# Side-chain swaps in a minibinder against a DSBA-like protein

The target is a DSBA-like thioredoxin domain-containing protein from Diaporthales.

Target sequence: MAPLIITIQTFSDTVCPWCYIGKKNLDRAIEIYKEQHPDVQFDMTWTPFYLYPKAKVSAYNKREYFLAKFGPAYAPAFFARVEEEAAALGLTMNWEGKCGNTRDSHILLLLAARQQQQQQQQQQQQQQQQKQKQKHCPPSASSTSSSTLLDLLADALFKGAFEQGRDISDRAFLVETALRVGLKVSSGKSDDKSNGKSQTREEALLAWLDSEEARAGADALDRYAKEEVGITAVPSYIVQGRYRVGGKQGPEVFLQLFERIRSAMPDGE

Starting binder sequence: MSDGKLLMRVPAEDRRGNRYTVYVYENPDGKTADIYVFDADTGELVKAERLTFDELDEIAFQLPSMDFRD

A model of the two together, with the target as the first chain:
């Protein structure tokens, strides 16, 4: 009997504070639902949405940038509302530091999603091999679930940008963070080895950020979100490929949707 | 136009190059805002919509680049 898999396609931008708050609320809903229904699995994807595709790198002071975009009549109340919701989640917003173009952050998030899928495929192959050889492998150790690589990277980037005054467009910040959460480009064995082709993991990530494949891939997904899916605001979510959830929602909206999906499954499959 | 307080006047351009001027007014209830979107070249009213502040906050970053004709 196959478990229920709830797929969630996230449309997001890393310069958007509501995308951070929305992710925290979604993560809370997922945690609650998995505790109630441990057999339900969640499959998260990331789709870039560029709020400011023409933004320059490290070109703006974050507080001044948002104030200029929103104006003096709206911006203070907007900051206060974000800060209030963040405080309810135990977060303290920091609007200082620079910001800029978000494409590179999305490239790393897409790479994290790819690496996560590859790890899941390898685990499935190992489980199939272990079933064929189970005579000498009694694995009784309990293993708790852990955050996915995409989750870890998105959380770290949002926290850096909105709580720690870091610059979401700054490659030093981006690469440092990606390395800390374990992101790789191709193989961890290509660094420091052999044949004069040694490349550090930092150098590999920087090369990936500059590659046409990575840049064109991220840009194509932004176009797909806007032109084919019709996303006009972030954060946005598509659950099970059909249920659209717009804006940052409290956990209760997601919990009700998850239960609707689960209860619609035929005969307890 | 709204009788409420003007919150924002935002020049906007979508990905196709269509240009707009967006006006956002706070309504007296303190809970909603009215958005009026004009084509910047013709002056045509393209969209008028009442939003809660939660809804306005969620799209506020996109206003300078939103596509109002699709």
């Amino acid at each position: 009997m196959a478990p229920l898999i709830i797929t969630i396609q996230t449309f997001s931008d890393t310069v958007c504070p509501w995308c951070y708050i929305g992710k925290k609320n979604l993560d809370r809903a997922i945690e609650i639902y998995k505790e109630q229904h441990p057999d339900v699995q969640f499959d998260m994807t990331w789709t870039p949405f560029y709020l400011y595709p023409k933004a320059k790198v490290s070109a703006y002071n974050k507080r001044e940038y948002f104030l200029a975009k929103f104006g003096p009549a709206y911006a203070p109340a907007f900051f206060a509302r974000v800060e209030e919701e963040a405080a309810a989640l135990g977060l303290t917003m920091n609007w200082e530091g620079k910001c800029g173009n978000t494409r590179d952050s999305h490239i790393l998030l897409l790479l994290a999603a790819r690496q996560q899928q590859q790890q899941q495929q390898q685990q499935q192959q190992q489980q199939q091999q272990q079933k064929q050889k189970q005579k000498h492998c009694p694995p009784s150790a309990s293993s708790t679930s852990s955050s996915t690589l995409l989750d870890l990277l998105a959380d770290a980037l949002f926290k850096g940008a909105f709580e720690q005054g870091r610059d979401i467009s700054d490659r030093a910040f981006l690469v440092e963070t990606a390395l800390r959460v374990g992101l790789k480009v191709s193989s961890g064995k290509s660094d420091d080895k052999s044949n004069g082709k040694s490349q550090t993991r930092e150098e590999a990530l920087l090369a990936w950020l500059d590659s046409e494949e990575a840049r064109a891939g991220a840009d194509a997904l932004d176009r797909y979100a806007k032109e084919e899916v019709g996303i006009t605001a972030v954060p946005s979510y598509i659950v099970q490929g059909r249920y659209r959830v717009g804006g940052k929602q409290g956990p209760e909206v997601f919990l009700q949707l998850f239960e609707r999906i689960r209860s619609a499954m035929p005969d307890g499959e | 136009m709204s009788d409420g307080k003007l919150l924002m006047r935002v020049p906007a351009e979508d990905r196709r190059g269509n240009r707009y001027t967006v006006y956002v007014y706070e309504n007296p209830d303190g809970k909603t805002a009215d958005i009026y979107v004009f084509d910047a070249d013709t002056g045509e009213l393209v969209k008028a919509e009442r939003l809660t502040f939660d809804e306005l906050d969620e799209i506020a970053f996109q206003l300078p680049s939103m596509d109002f004709r699709d």

Every structure and binding effect here comes from a computer prediction, and none has been measured.

## The binder's loops

Going by predicted binding, would I regret ordering R15N, a swap in a binder loop?

Result: Probably. Predicted binding worsens, so the starting design remains the baseline. The binder's R15 lies against target K226 and E227 and forms a salt bridge with E227. The mutant cannot be placed reliably, so its contacts are unknown, but asparagine may be too short to reach this pair.

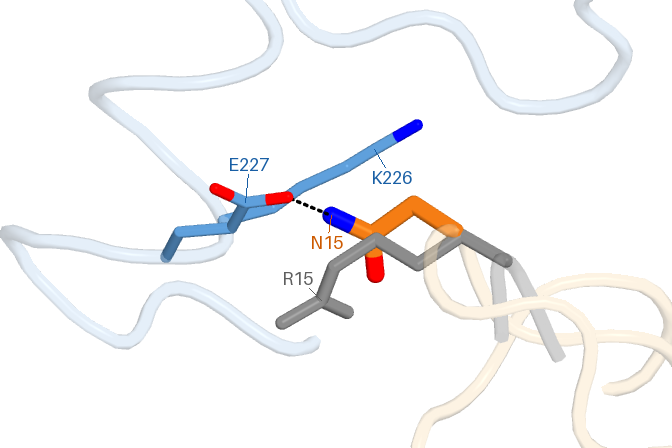
R15N near target K226 and E227, with the old side chain in gray, the new one in orange and target residues in blue. Throughout, dashed lines are the polar contacts of just the one model drawn; the text counts only contacts that most of the models share.

True or false: with the loop swap S65Q, the binder is predicted to bind less well than the baseline.

Result: False. Predicted binding improves, and this mutant becomes the baseline. Serine only grazes target L51, whereas the longer glutamine hydrogen-bonds to its backbone. That bond seems to outweigh the loss of the binder's R15 salt bridge, its I59 contact with target A233 and its F61 backbone bond to target Y52.

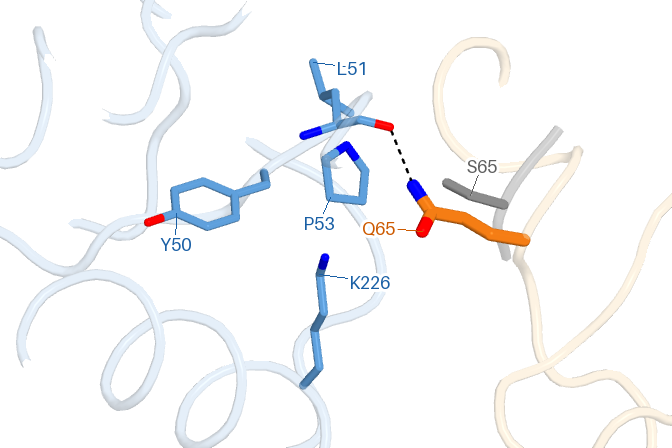
S65Q with target Y50, L51, P53 and K226.

## The binder's first helix

Would the D57V mutant be expected to bind better or worse than the baseline?

Result: Far worse in the prediction, and the swap is dropped. The binder's D57 nestles against target W18, F78 and R81, hydrogen-bonds to Y74 and forms a salt bridge with R81. Valine can make neither polar link, which may explain why no dependable binding position emerges.

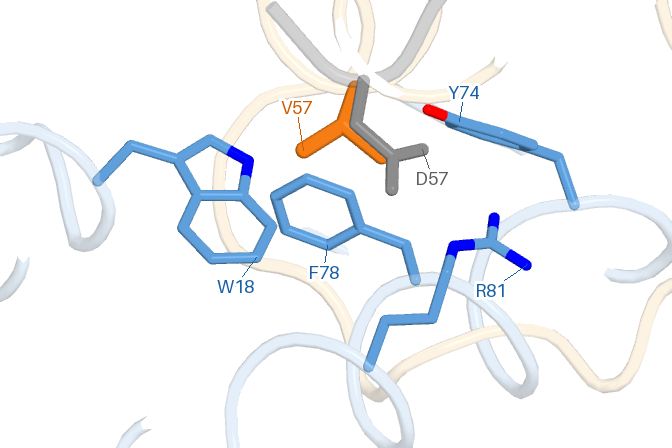
D57V laid onto the earlier design's pose, with target W18, Y74, F78 and R81.

Would F53N be a step backward for predicted binding?

Result: Yes, a large one, so the baseline stands. The binder's F53 rests against target R81, the partner of binder D57. The mutant's placement is too uncertain to read contacts from, but a small polar amide is plausibly a poor substitute for a broad nonpolar surface beside the arginine.

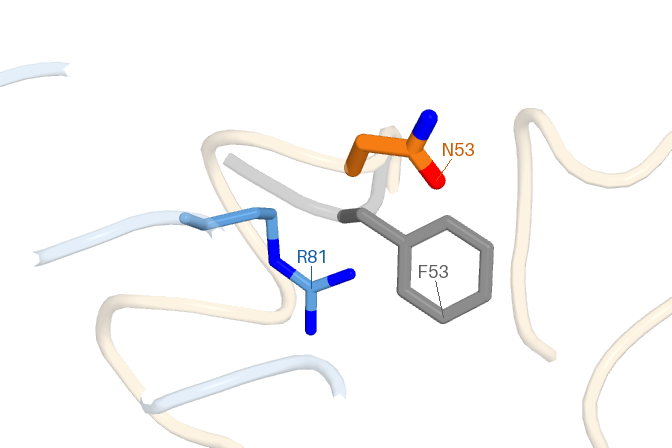
F53N laid onto the earlier design's pose, with target R81.

E58Y: keep or toss, on predicted binding?

Result: Keep. Predicted binding improves greatly, making this the new baseline. Glutamate touches only target G247. Tyrosine fits against A233, V234, P235, G246 and G247, and hydrogen-bonds to S236 and to the backbones of A233, P235 and G247. The pocket appears to suit a flat ring with a polar tip, since glycines leave room and expose their backbone.

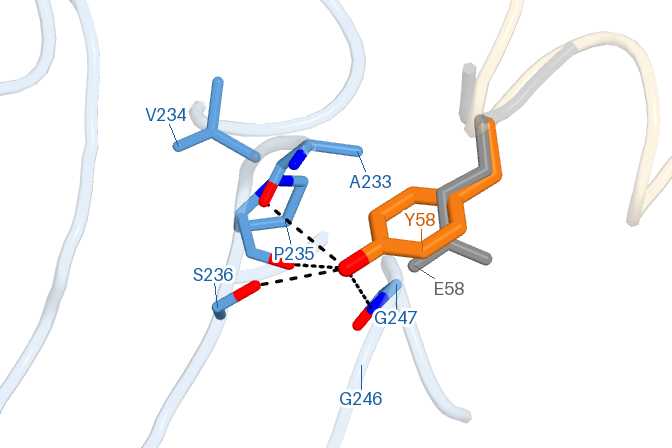
E58Y with target A233, V234, P235, S236, G246 and G247.

Does A60F reduce the binder's predicted affinity?

Result: Yes, computed affinity falls sharply, and alanine stays. Both side chains touch target F70 and Y74, so the ring gains no new partner. Meanwhile, binder D57 loses its packing against target R81, and binder Y58 loses its bonds to the backbones of target P235 and G247. The extra bulk probably nudges the helix out of its seat.

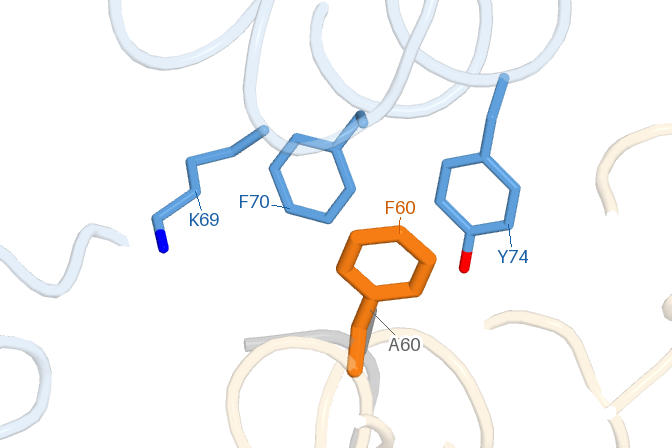
A60F with target K69, F70 and Y74.

Is F61M + Q62N an order I would regret, judging by the prediction?

Result: No. Predicted binding improves, and both swaps enter the baseline. Like phenylalanine, binder M61 contacts target P17, L51, F66 and F70. It gives up Y52 and F78 but adds V15, C16 and K69, and its backbone now bonds to K69 instead of Y52.

Binder N62 stays against target F49 and L51, trading contact with A233 for a hydrogen bond to the T232 backbone. Binder Q65 also gains a bond to the backbone of target Y50. Flexible methionine and the shorter amide may both fit better, but neither swap is tested alone.

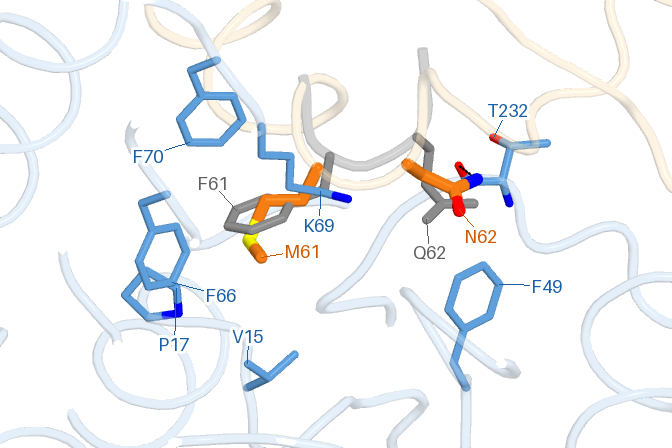
F61M + Q62N with target V15, P17, F49, F66, K69, F70 and T232.

True or false: Y58E leaves the binder with weaker predicted binding than the baseline.

Result: True, predicted binding weakens, so tyrosine stays. The restored glutamate only brushes target A233, V234, K248 and Q249, and tyrosine's hydrogen bonds are gone. Binder R15 regains its salt bridge with target E227, though close to the like-charged K226, and this evidently cannot make up for the vacated pocket.

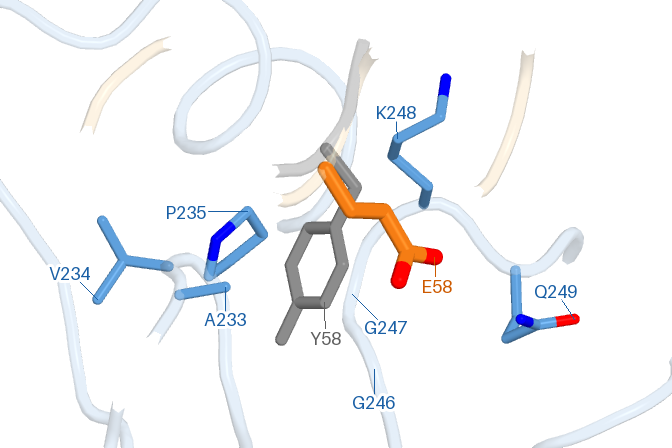
Y58E with target A233, V234, P235, G246, G247, K248 and Q249.

## Loop and helix contacts around target E227, R81 and A233

Is the R15M mutant predicted to bind better or worse than the baseline?

Result: Neither. Predicted binding is about the same, and R15 is retained. In this baseline the arginine touches target E227 without a salt bridge, while methionine lies against both K226 and E227. Given the earlier asparagine mutant, length may matter more here than charge, although the two are tested on different baselines.

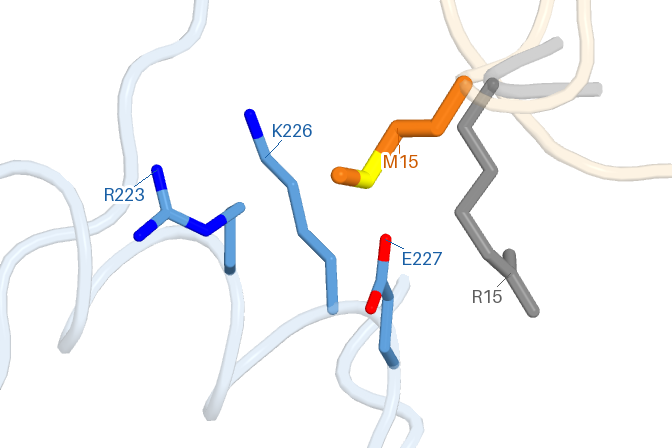
R15M with target R223, K226 and E227.

In the prediction, is D57S a step backward?

Result: Yes, predicted binding worsens greatly, and the swap is discarded. Serine preserves the contact and backbone bond with target W18 but loses Y74, F78 and R81. Binder F53 also leaves target R81, and a new salt bridge from binder D54 to that arginine brings no rescue. With valine failing too, the site appears to need aspartate's charge and reach.

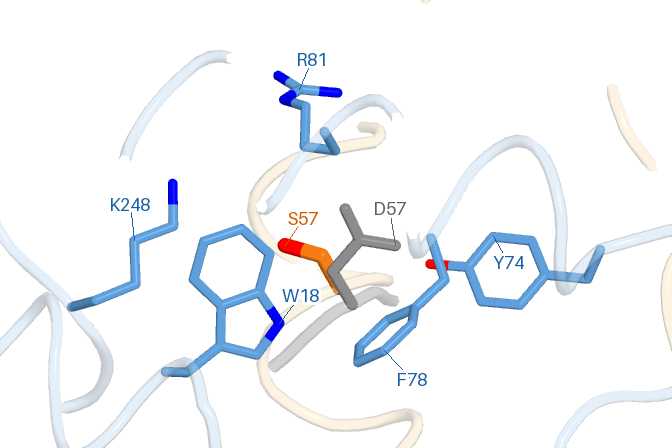
D57S with target W18, Y74, F78, R81 and K248.

I59F, in the binder's helix: keep or toss, on computed binding?

Result: Either. Computed binding hardly moves, and the baseline keeps I59. Isoleucine only skims target A233, and phenylalanine finds no consistent partner. Contacts shift elsewhere, with binder R15 moving from target E227 to K226 and binder L7 leaving target A73 and Y74. Position 59 itself seems to contribute little.

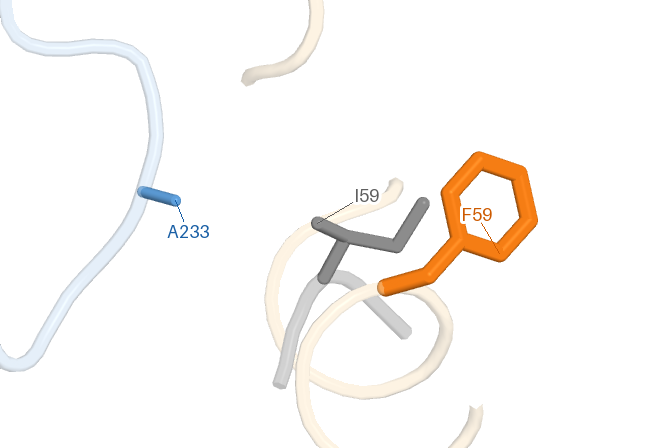
I59F with target A233.

Does R15M + F53M lower the predicted affinity?

Result: No, predicted affinity holds steady, and neither swap is adopted. Binder M15 again lies along target K226 and E227, while binder M53 makes only slight contact with target R81. Since R15M alone is neutral, F53M probably is too. Methionine's tolerance here, unlike asparagine's, suggests that nonpolar bulk matters more than a ring or close contact with the arginine.

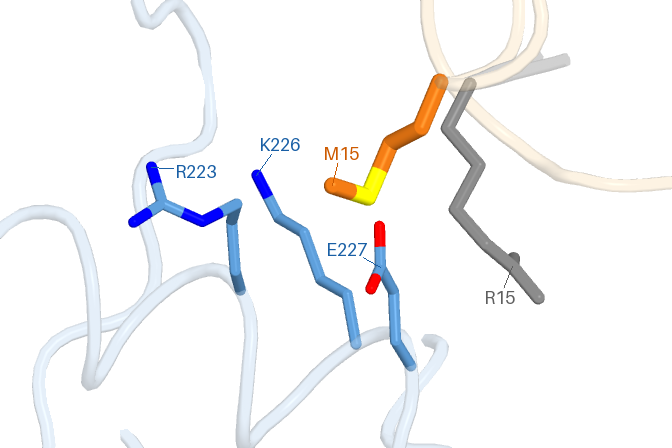
The R15M swap of the paired mutant, with target R223, K226 and E227.

## The binder's strand, loop and helix around target F70, Y74 and T232

Would the prediction make me regret ordering L7V, in the binder's first strand?

Result: Not really. Predicted binding is essentially unchanged, and L7 remains. Leucine leans on target A73 and Y74. The shorter valine keeps A73 and exchanges its packing with Y74 for a backbone-to-backbone hydrogen bond. Binder F53 also picks up contact with target Y74, so gains and losses may cancel.

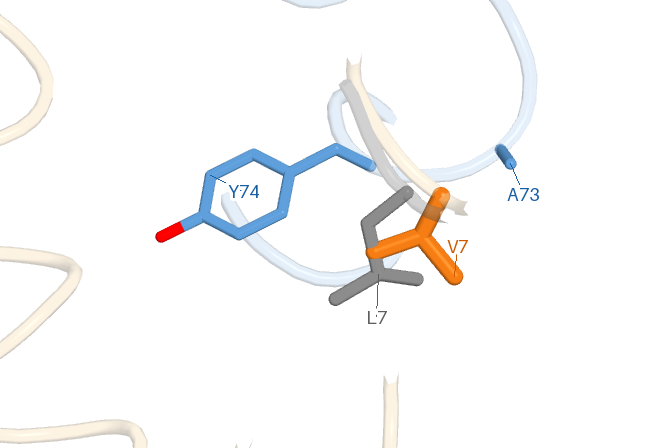
L7V with target A73 and Y74.

True or false: with M66F in its loop, the binder is expected to bind less well than the baseline.

Result: True. Predicted binding declines, and methionine is kept. Binder M66 sits against target T232, which phenylalanine scarcely reaches. A flexible chain may follow this surface better than a rigid ring, though one weakened contact is a thin explanation.

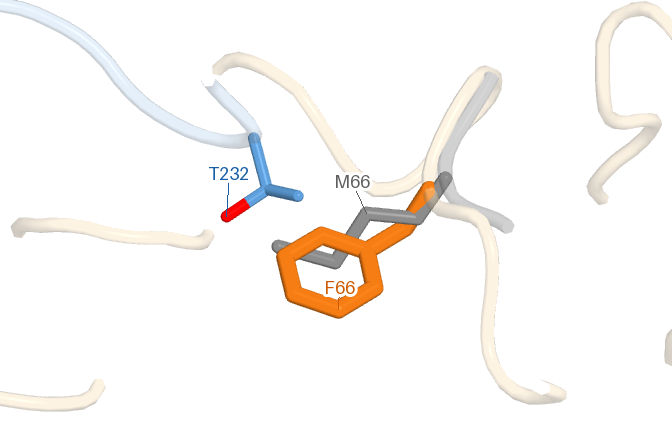
Binder swap M66F with target T232.

Would the strand mutant M8P bind better or worse than the baseline, as modelled?

Result: Much worse in the model, so it is set aside. Binder M8 covers target F70 and Y74, whereas proline only glances off F70 and G71. The binder shifts position, its D57 losing the backbone bond to target W18 and its M61 losing target L51. Proline has little reach and no backbone NH, so it probably both uncovers the aromatic patch and distorts the strand.

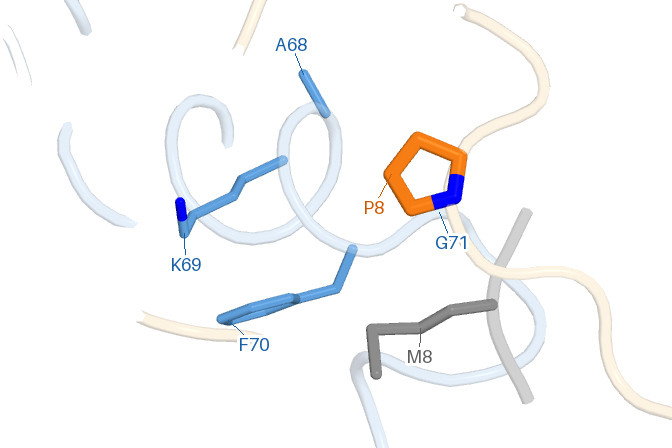
M8P with the old binder laid onto the new pose, and target A68, K69, F70 and G71.

Would M61I, in the helix, set predicted binding back?

Result: Yes, predicted binding worsens, and M61 stays. Isoleucine keeps target C16, L51, F66 and F70 and gains Y52, but loses V15, P17 and K69. Binder N62 moves from target F49 and T232 to A233 and V234, and binder D54 loses its salt bridge with target K248. A shorter, branched chain seems unable to reach as far into this pocket. Q62N is still present, so methionine has value beside it.

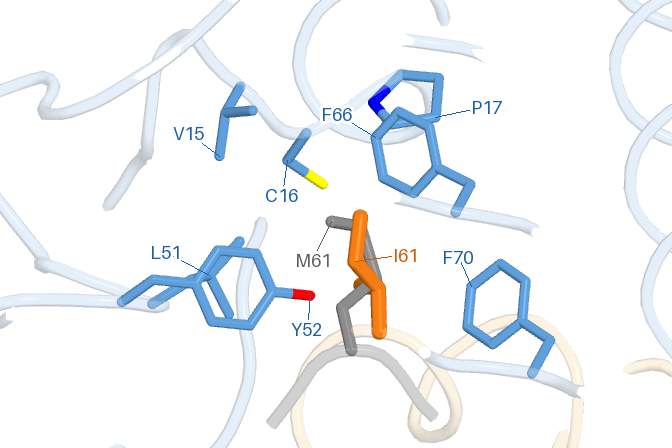
M61I with target V15, C16, P17, L51, Y52, F66 and F70.

M8L: keep or toss, going by predicted binding?

Result: Either. Predicted binding is about level, and the baseline is unchanged. Leucine contacts target F70 and Y74 just as methionine does. Unlike proline, it offers similar nonpolar bulk on an ordinary backbone, which appears to be enough.

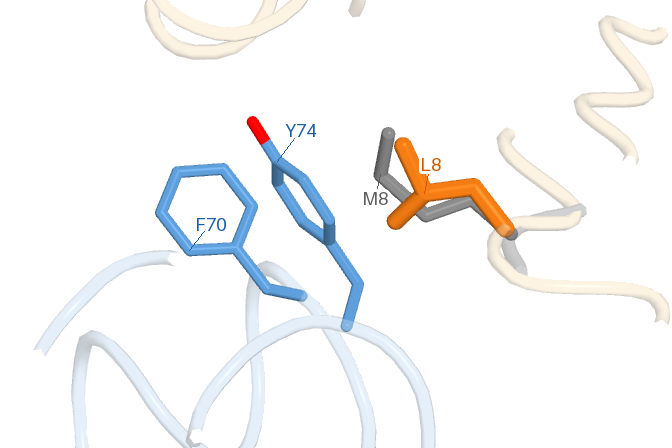
M8L with target F70 and Y74.

## The whole interface

The best design carries E58Y + F61M + Q62N + S65Q. Its modelled interface is confident, and it is predicted to bind far better than the starting binder.

Final binder sequence: MSDGKLLMRVPAEDRRGNRYTVYVYENPDGKTADIYVFDADTGELVKAERLTFDELDYIAMNLPQMDFRD

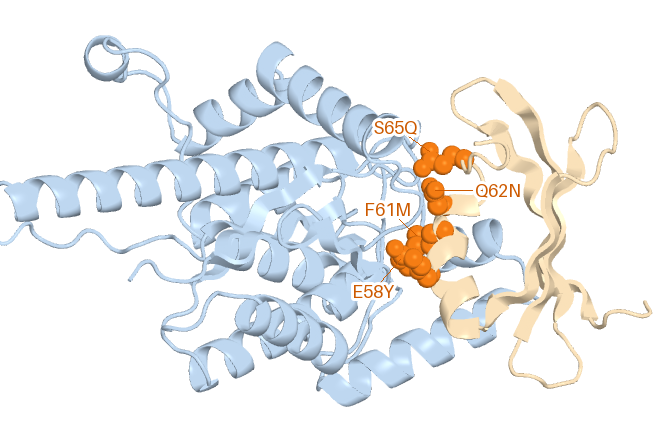
The whole final complex, with the target in pale blue, the binder in pale orange and side chains that differ from the start as orange spheres.

The predictions favor an interface carried by binder positions 57, 58 and 61. They call for aspartate at 57 to pair with target R81 and Y74, and tyrosine at 58 to fill and hydrogen-bond the pocket between target A233 and G247. At 61 they favor methionine, reaching among target V15, P17, L51, F66 and F70. Alongside it, the amides of binder N62 and Q65 bond to the target backbone, although N62's own contribution is not isolated.

Around this core, the predictions favor small alanine at binder position 60 and methionine or leucine at 8, both facing target F70 and Y74. Position 53 suits a large nonpolar side chain, 15 a long one and 66 methionine. Positions 7 and 59 tolerate the nonpolar alternatives tried.

The changes the predictions warn against are removing the aspartate at 57 or the tyrosine at 58, a bulky ring at 60 or 66, isoleucine at 61, asparagine at 15 or 53, and proline in the strand at 8.